Client: The target is the PDZ domain of human amyloid-beta A4 precursor protein-binding family A member 1: TVLIRRPDLRYQLGFSVQNGIICSLMRGGIAERGGVRVGHRIIEINGQSVVATPHEKIVHILSNAVGEIHMKTMPA

The starting antibody Fv, numbered sequentially along each chain, is: VH: QVQLQQSGDDLVKPGASVKLSCKASGYTFTFYAMDWIKQRPGQGLEWIGRIVPDKGLTYYNEIFKGKATLTVDISSSTAYIQLSSLSSEDSAVYFCARFELLNLQLDYWGQGTSVTVSS VL: DIQMTQSPASLSASVGETVTITCRTSGDIEDALAWYQQKQGKSPQLLVYNANNLADGVPSRFSGSGSVTQYTLKISSLQPEDFGNYYCQHNSPSTGTFGGGTKVEIK

Here is the predicted structure of the unmutated complex.
């Protein structure tokens, strides 16, 4: 389980996603501090499953997320 | 599948204004931002600004404040740039490009619109 | 206000050679750097995002690396279709800045 605190939309989340998998992570960013790890698959965001969610929509959900962002991830 | 179709080239007189369009298809328009980029002949790329359609937010490069105005029409999935008080320095190719807000990159680009300012 | 310095401004190389292009930034950009290729008369195309991630469909001979204020694009085994202009770019959610560009010519 990962917790990211994003104060507002001007802050970079600090990670990238490709095909549901975290593919890069900015050092020292809020995602790294929240426990995000490269190579893990995102399975849930703020209580909603994203296992069957298209890439475009996962990106949209994450892009608009602020405050406390709870994610569940697993090693791919 | 993702396409950004830009309006045709323009020849305009100094002092006039021009409005260029960028029609998006093949994706959900409100899920991405749209950037505009200027390239003068033989020169590099210059970022003009960004518009986030679903939030109505616009961000500009300071040197283009007062020169460029970015708008969108969500119902037609079209982004616009208006360039005012045109001079020869505005003669350039103008690109629209889709900005992916999570990965912070311009993943699809339009074909460009050439604006020529001549007397 | 991040300033971007891209070098070299131009280079010539033979097919099969490895070339490296550098982008230096005025402050720590936390790997928020993309690389684009623009062939003569065409629109730019994304090659690399977040410093080291290849975009879909980009050949594996392209790679990005670097951190903090210095980033590189490497083209291994240069091919005829690789000549053109290359640009780095730093983005935040509200800003964007391009490097000055590098022209890669085939010897």
């Amino acid at each position: 389980t990962v917790l990211i605190r994003r104060p507002d939309l001007r802050y970079q989340l600090g990670f990238s996603v490709q095909n549901g998998i975290i593919c890069s992570l900015m050092r020292g960013g809020i995602a790294e501090r929240g426990g995000v790890r490269v190579g893990h698959r995102i399975i849930e965001i703020n209580g909603q499953s994203v296992v069957a969610t298209p890439h475009e929509k996962i990106v949209h959900i994450l892009s608009n997320a602020v405050g406390e962002i709870h994610m569940k991830t697993m090693p791919a | 599948q993702v396409q950004l179709q830009q309006s045709g080239d323009d020849l305009v007189k100094p002092g006039a204004s021009v409005k260029l369009s960028c029609k998006a298809s093949g994706y959900t328009f409100t899920f991405y931002a749209m950037d505009w980029i200027k390239q003068r002949p033989g020169q590099g790329l210059e970022w003009i600004g960004r518009i986030v359609p679903d939030k109505g937010l616009t961000y500009y490069n300071e040197i283009f404040k007062g020169k460029a105005t970015l708008t969108v029409d969500i119902s037609s999935s079209t982004a616009y740039i208006q360039l005012s008080s045109l001079s020869s320095e505005d003669s350039a190719v103008y690109f629209c490009a889709r900005f992916e807000l999570l990965n912070l990159q311009l993943d699809y680009w339009g074909q460009g619109t050439s604006v020529t300012v001549s007397s | 206000d991040i300033q971007m310095t891209q070098s070299p401004a131009s280079l010539s190389a033979s097919v099969g050679e490895t070339v490296t292009i550098t982008c230096r930034t005025s402050g720590d950009i936390e790997d928020a750097l993309a690389w684009y290729q623009q062939k003569q008369g065409k629109s730019p195309q994304l090659l690399v995002y977040n410093a080291n991630n290849l975009a879909d469909g980009v050949p594996s001979r392209f790679s990005g690396s670097g951190s903090v204020t210095q980033y590189t694009l490497k083209i291994s085994s240069l091919q005829p279709e690789d000549f053109g202009n290359y640009y780095c770019q730093h983005n935040s959610p509200s800003t964007g800045t391009f490097g000055g560009g590098t022209k890669v010519e085939i010897k």

Consultant: All structures and binding effects here are model predictions, and none is an experimental finding.

Client: Heavy-chain Phe31, in CDR-H1, rests against the target's helical Glu56, Lys57 and His60. Is the p.Phe31His variant predicted to be the better binder?

Consultant: No, predicted worse. Histidine cannot be placed reliably, so contacts offer no explanation. A smaller, more polar ring may cover this helix less well.

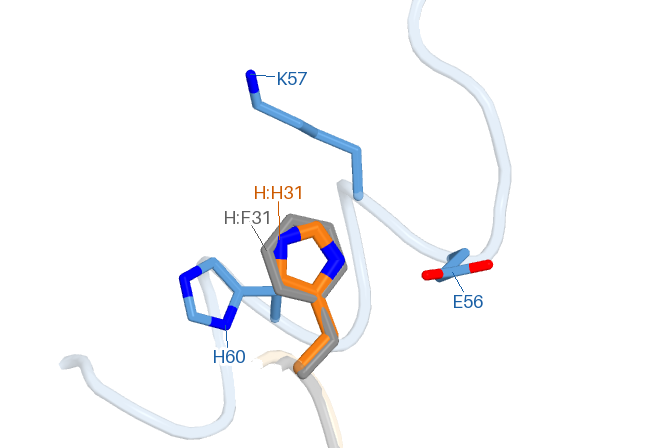
Heavy-chain p.Phe31His beside target Glu56, Lys57 and His60, with the old side chain gray, the new one orange and target residues blue. In every panel, a dashed line is a polar contact in that particular model; the discussion ignores those that don't recur across predictions.

Client: Heavy-chain Leu101, in CDR-H3, touches target Ser63. True or false: p.Leu101Ile would cost some binding.

Consultant: True, binding is predicted to drop. The variant's pose is uncertain, though branching nearer the backbone may fit this spot poorly.

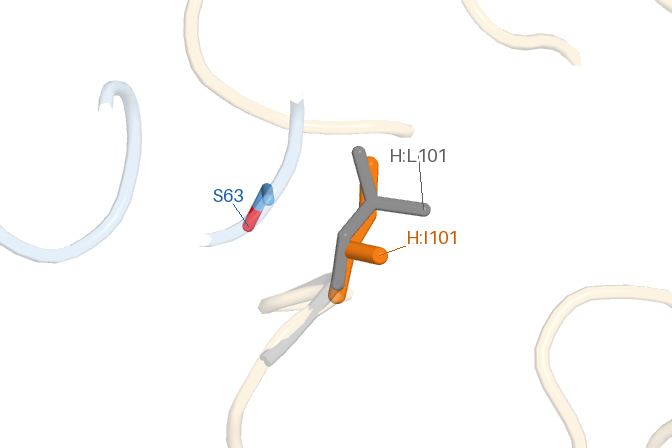
Heavy-chain p.Leu101Ile beside target Ser63.

Client: Heavy-chain Phe31 lies on the helix, light-chain Glu30 in CDR-L1 touches target Met26, and light-chain Ser94 in CDR-L3 has no lasting contact. Could you check whether heavy-chain p.Phe31Tyr/light-chain p.Glu30Leu/p.Ser94Thr gives the target a stronger partner?

Consultant: Yes, a stronger predicted partner, and it becomes the parent. Tyr31 keeps the three helix contacts, Leu30 meets Met26, and Thr94 grazes target Arg10. Heavy-chain Lys55 loses its hydrogen bond to target Asn64. The contacts give no clear reason for the gain, and no single change can be credited.

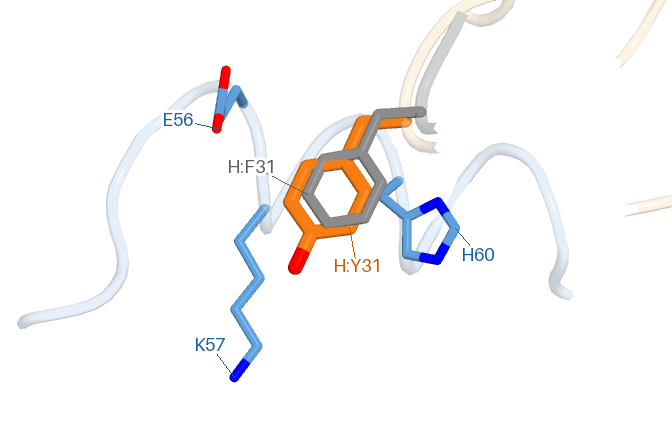
Heavy-chain p.Phe31Tyr beside target Glu56, Lys57 and His60.

Client: Heavy-chain Leu102, in CDR-H3, sits among target Leu13, Val17, Val59 and Leu62. Would p.Leu102Val bind less well than the parent?

Consultant: No, it is predicted to bind far better and is carried forward. Valine keeps Leu13, Val59 and Leu62, and trades Val17 for target Ser63. The shorter side chain probably seats more comfortably in this hydrophobic pocket. Contacts shift elsewhere too: light-chain Asp31 replaces Leu30 against target Met26.

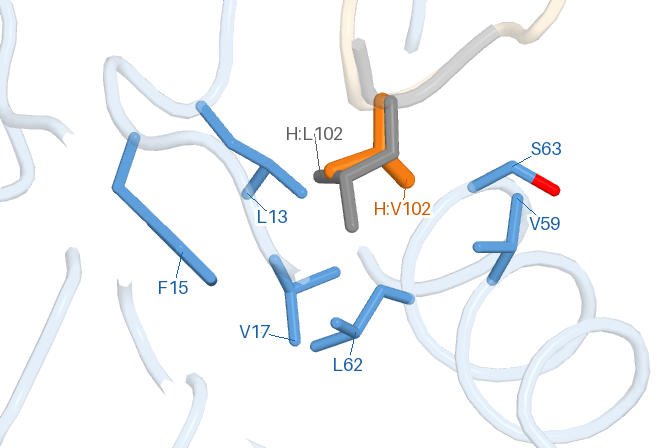
Heavy-chain p.Leu102Val among target Leu13, Phe15, Val17, Val59, Leu62 and Ser63.

Client: Light-chain Leu30 now only skims the target around Gln12 and Met26, while light-chain Asp31 touches Met26 and forms a salt bridge with target Arg27. Is p.Leu30Glu/p.Asp31Trp predicted to be the better binder?

Consultant: Yes, predicted better, making it the new parent. Trp31 hydrogen-bonds to target Gln12 and spreads over Gly14, Phe15, Ser24, Leu25 and Met26. The restored Glu30 touches Met26 and bonds to Gln12 through its own backbone. The broad indole plausibly outweighs the lost salt bridge, although the two changes are not separated.

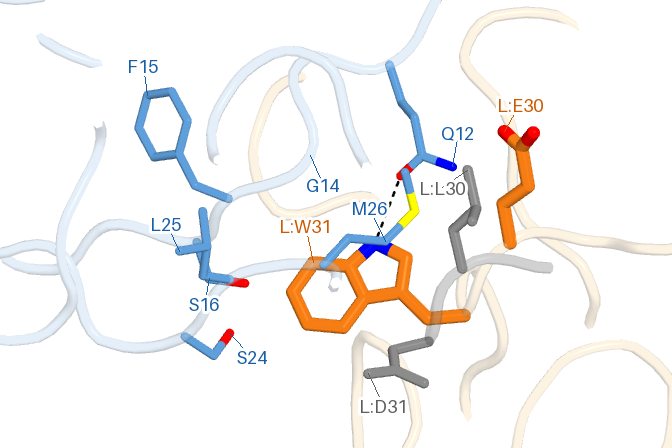
Light-chain p.Leu30Glu/p.Asp31Trp beside target Gln12, Gly14, Phe15, Ser24, Leu25 and Met26.

Client: Light-chain Trp31 covers that patch, Asn53 in CDR-L2 hydrogen-bonds to target Ser24, and Pro93 in CDR-L3 leans on target Arg10 and Gln12. True or false: light-chain p.Trp31Tyr/p.Asn53Arg/p.Pro93Gly would cost binding.

Consultant: True, and the predicted loss is large. Tyr31 covers the same patch but bonds to the target's Phe15 backbone instead of Gln12. Arg53 lies against target Cys23 without the Ser24 bond, and Gly93 has no stable contact. Losing proline's surface and rigidity may contribute, but any of the three could be responsible.

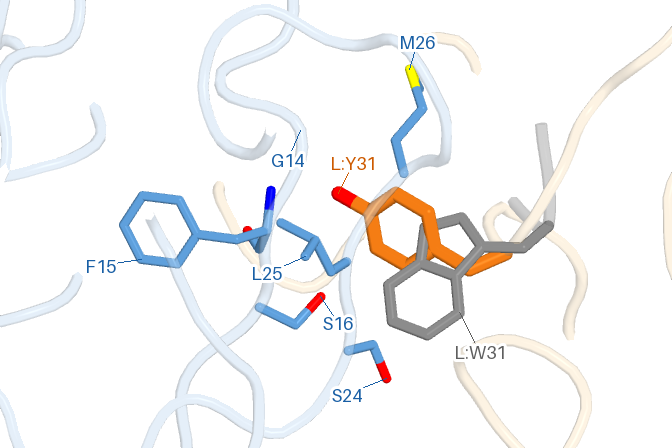
Light-chain p.Trp31Tyr near target Gly14, Phe15, Ser24, Leu25 and Met26, with the old binder overlaid on the new pose.

Client: Heavy-chain Leu57, in CDR-H2, makes no consistent contact. Heavy-chain Asn103, in CDR-H3, touches target Ser16 and hydrogen-bonds to the Val17 backbone. Could you check whether p.Leu57Val/p.Asn103His makes a stronger partner?

Consultant: No, a far weaker one is predicted. Val57 remains unengaged, while His103 keeps the backbone bond and touches both Ser16 and Val17. Light-chain Trp31, however, loses target Gln12, Ser24 and Leu25. A bulkier ring against the strand may nudge the antibody out of position, though the valine could also matter.

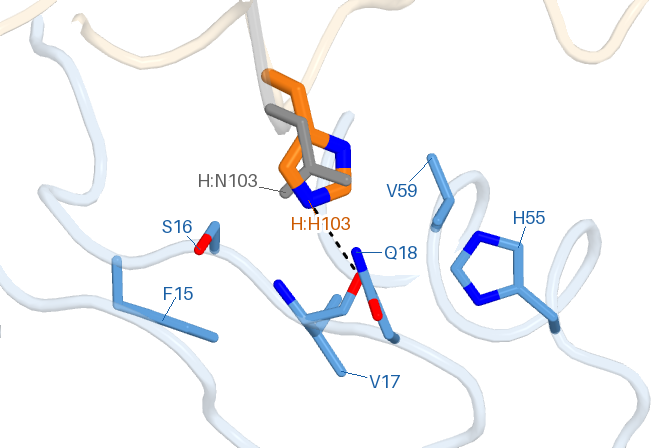
Heavy-chain p.Asn103His near target Ser16, Val17, His55 and Val59.

Client: Heavy-chain Leu101 still touches target Ser63 in this parent. Would p.Leu101Ile bind less well here?

Consultant: Yes, less well in the prediction. Isoleucine reaches Ser63, but light-chain Trp31 loses target Gln12 and Ser24. With the same outcome in two backgrounds, leucine's shape seems to matter beyond its hydrophobicity.

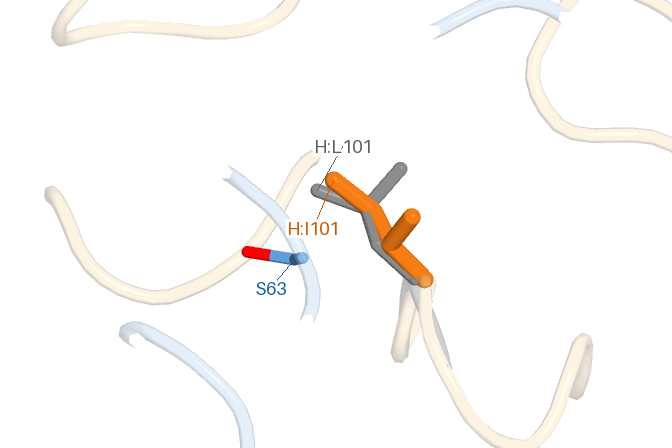
Heavy-chain p.Leu101Ile next to target Ser63.

Client: Light-chain Asn50, in CDR-L2, hydrogen-bonds to target Ser16. Is p.Asn50Thr predicted to be the better binder?

Consultant: No, predicted comparable, so the parent stays. Thr50 bonds to target Ser24, while light-chain Asn53 picks up Ser16. Light-chain Trp31 loses its bond to target Gln12 as neighboring Glu30 gains one. These polar groups appear able to exchange partners at little cost.

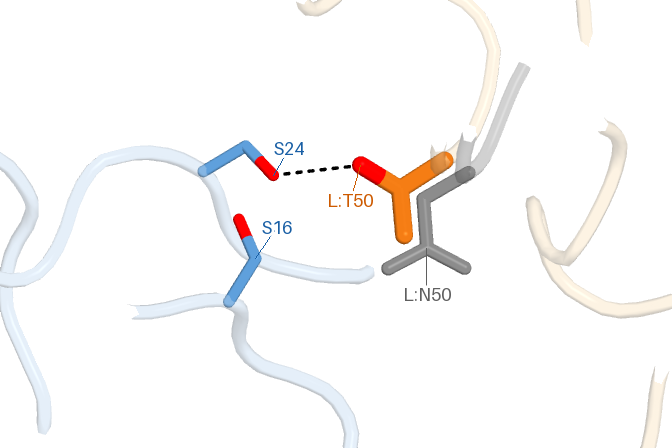
Light-chain p.Asn50Thr beside target Ser16 and Ser24.

Client: Heavy-chain Tyr31 lies on the helix, heavy-chain Leu104 in CDR-H3 touches target Gln12, and light-chain framework Tyr49 hydrogen-bonds to target Gln18. True or false: heavy-chain p.Tyr31Phe/p.Leu104Tyr/light-chain p.Tyr49Ser would cost binding.

Consultant: True, predicted binding falls sharply. Phe31 and Tyr104 keep their predecessors' contacts, but Ser49 loses Gln18, and light-chain Trp31 loses part of its patch. Serine is probably too short to span the gap, and Tyr104 may crowd the Gln12 region. Their shares cannot be separated.

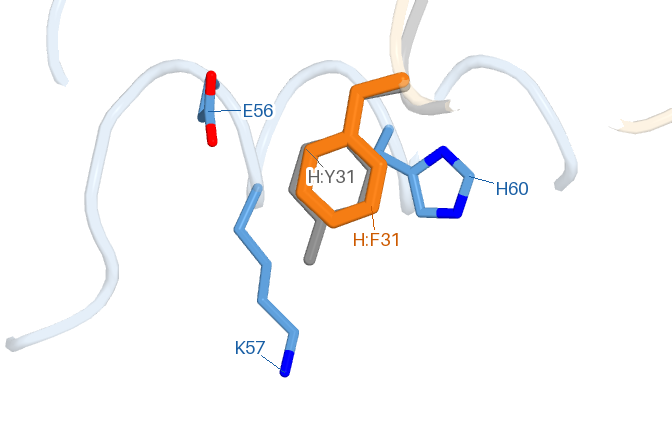
Heavy-chain p.Tyr31Phe beside target Glu56, Lys57 and His60.

Client: Light-chain Ser92, in CDR-L3, has no persistent contact with the target. Could you check whether p.Ser92Tyr gives a stronger partner than the parent?

Consultant: Yes, a stronger one by prediction, and it becomes the parent. Tyr92 hydrogen-bonds to target Arg6 and the Leu9 backbone, and rests against Gln12. Its ring likely carries a hydroxyl to partners that serine cannot reach, outweighing the contact lost between light-chain Thr94 and target Arg10.

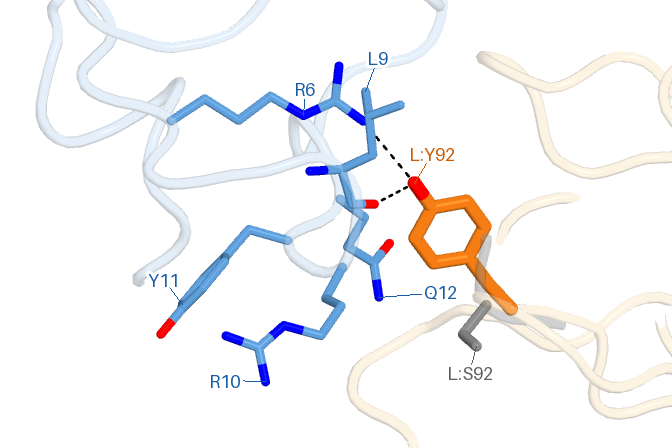
Light-chain p.Ser92Tyr among target Arg6, Leu9, Arg10, Tyr11 and Gln12.

Client: Heavy-chain Asn103 bonds to the target's Val17 backbone, and light-chain Tyr92 holds Arg6, Leu9 and Gln12. Would heavy-chain p.Asn103His/light-chain p.Tyr92Asn bind less well?

Consultant: Yes, it is expected to bind far less well. His103 keeps the backbone bond, but the shorter Asn92 loses all of tyrosine's contacts, and heavy-chain Val102 loses target Leu13. Both variants carrying His103 fare badly, which casts suspicion on histidine without isolating it.

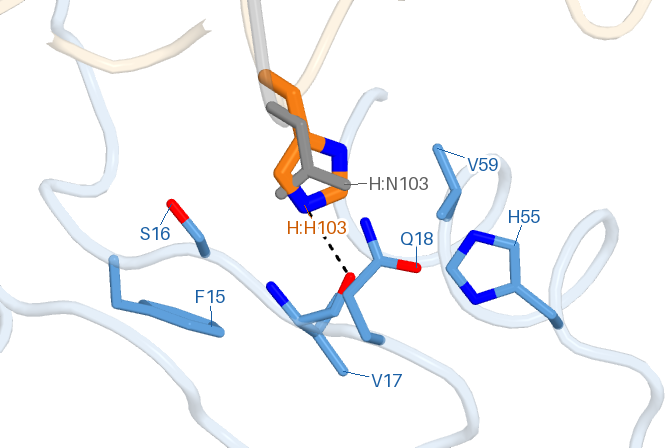
Heavy-chain p.Asn103His beside target Ser16, Val17, His55 and Val59.

Client: Heavy-chain Tyr27, in CDR-H1, only brushes target Glu56, while light-chain Ile29 and Ala32, in CDR-L1, graze target Gln12. Is heavy-chain p.Tyr27Gln/light-chain p.Ile29Arg/p.Ala32Pro predicted to be the better binder?

Consultant: No, predicted worse. All three contacts remain marginal, yet light-chain Trp31 loses target Gln12 and Ser24, and light-chain Asn53 loses target Ser16. The replaced residues may support the loop shapes that position other side chains.

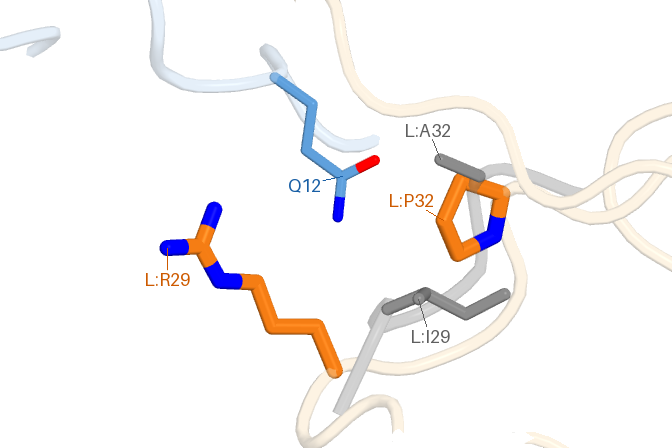
Light-chain p.Ile29Arg/p.Ala32Pro near target Gln12.

Client: Heavy-chain Tyr32, in CDR-H1, rests on target Glu56, light-chain Ile29 skims Gln12, and light-chain Tyr49 bonds to Gln18. True or false: heavy-chain p.Tyr32Phe/light-chain p.Ile29Val/p.Tyr49Lys would cost binding.

Consultant: True, with a large computed loss. Phe32 keeps Glu56, Val29 has no regular contact, and Lys49 hardly reaches Gln18. Light-chain Trp31, Asn53 and Tyr92 each lose a hydrogen bond as well. Flexible lysine may be a poor substitute for tyrosine's firmly held hydroxyl, although the other changes could contribute.

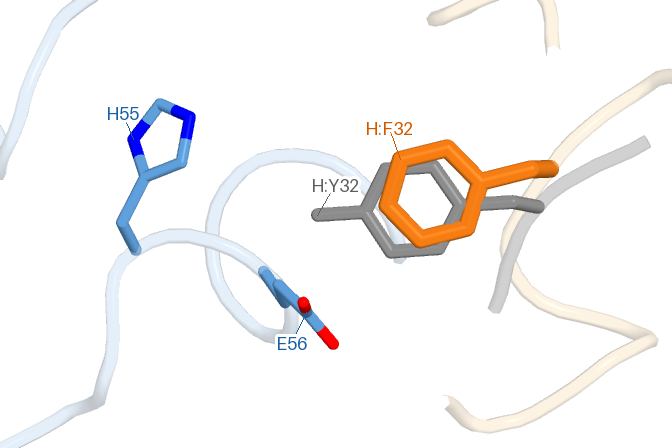
Heavy-chain p.Tyr32Phe beside target His55 and Glu56.

Client: Could you check whether light-chain p.Tyr49Val alone, replacing that same partner of target Gln18, gives a stronger binder?

Consultant: No, a weaker one is predicted. Valine makes no sustained contact, and light-chain Trp31 and Asn53 lose their hydrogen bonds to the target. This isolates Tyr49 as useful, probably because it both reaches Gln18 and steadies the light chain against the strands.

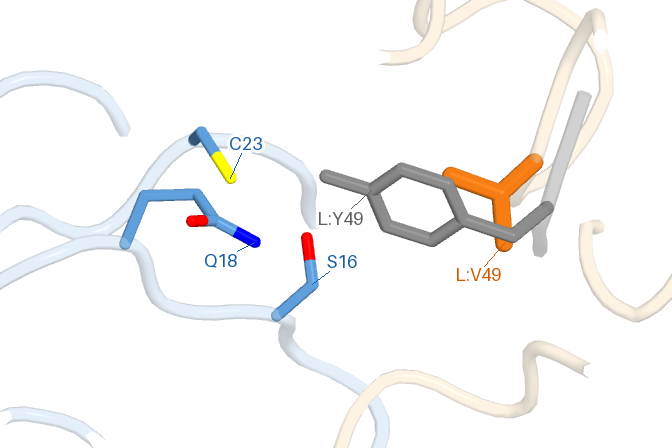
Light-chain p.Tyr49Val near target Ser16, Gln18 and Cys23.

Client: Heavy-chain Val102 nestles against target Leu13, Val59, Leu62 and Ser63, and light-chain Asn53 bonds to target Ser16 and Ser24. Would heavy-chain p.Val102Leu/light-chain p.Asn53Arg bind less well than the parent?

Consultant: Yes, far less well as modelled. Leu102 regains target Val17 in place of Ser63. Arg53 bonds to Ser24 and the target's Cys23 backbone, but not Ser16. Heavy-chain Lys55 and Glu100 lose their bonds to target Asn64 and His55, respectively. This fits the earlier preference for valine, though arginine may add to the loss.

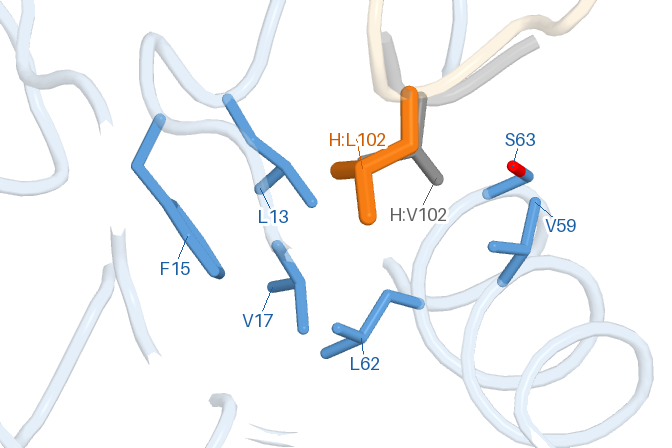
Heavy-chain p.Val102Leu among target Leu13, Phe15, Val17, Val59, Leu62 and Ser63.

Client: Which design comes out best overall?

Consultant: The one carrying heavy-chain p.Phe31Tyr/p.Leu102Val and light-chain p.Asp31Trp/p.Ser92Tyr/p.Ser94Thr. It is predicted to bind far better than the start, with a confidently modelled interface: VH: QVQLQQSGDDLVKPGASVKLSCKASGYTFTYYAMDWIKQRPGQGLEWIGRIVPDKGLTYYNEIFKGKATLTVDISSSTAYIQLSSLSSEDSAVYFCARFELVNLQLDYWGQGTSVTVSS VL: DIQMTQSPASLSASVGETVTITCRTSGDIEWALAWYQQKQGKSPQLLVYNANNLADGVPSRFSGSGSVTQYTLKISSLQPEDFGNYYCQHNYPTTGTFGGGTKVEIK

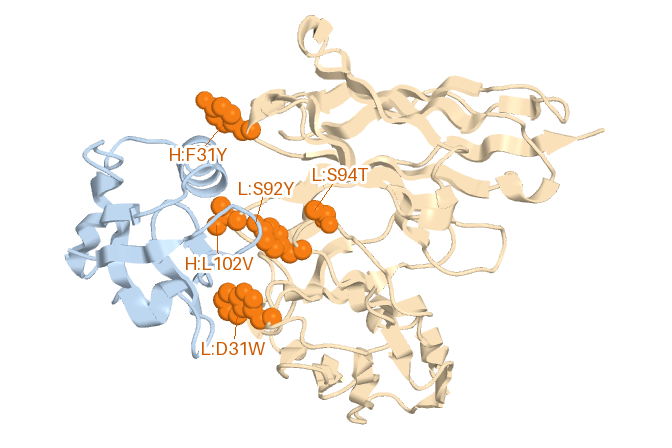
The whole final complex, with the target pale blue, the binder pale orange and side chains that differ from the start as orange spheres.

Client: What does this target want from a binder?

Consultant: In the heavy chain, the predictions favor compact, hydrophobic Val102 between the target's Leu13 and its helix, with Leu101 against target Ser63. They also lean toward small, polar Asn103 at the target's Val17 backbone and a large aromatic ring at heavy-chain position 31 over the helix.

In the light chain, they favor aromatics that also hydrogen-bond: Tyr92 reaching target Arg6 and Leu9, Tyr49 reaching target Gln18 and, on evidence from combined changes, Trp31 covering the patch around target Phe15 and Met26. Small polar residues at light-chain positions 50 and 53 appear to suit target Ser16 and Ser24.

They disfavor heavy-chain His31, Ile101 and Leu102, and short replacements for light-chain Tyr49 or Tyr92. Heavy-chain His103, light-chain Arg53 and Gly93, and drastic changes flanking light-chain Trp31 also warrant caution, although each appears only alongside other changes.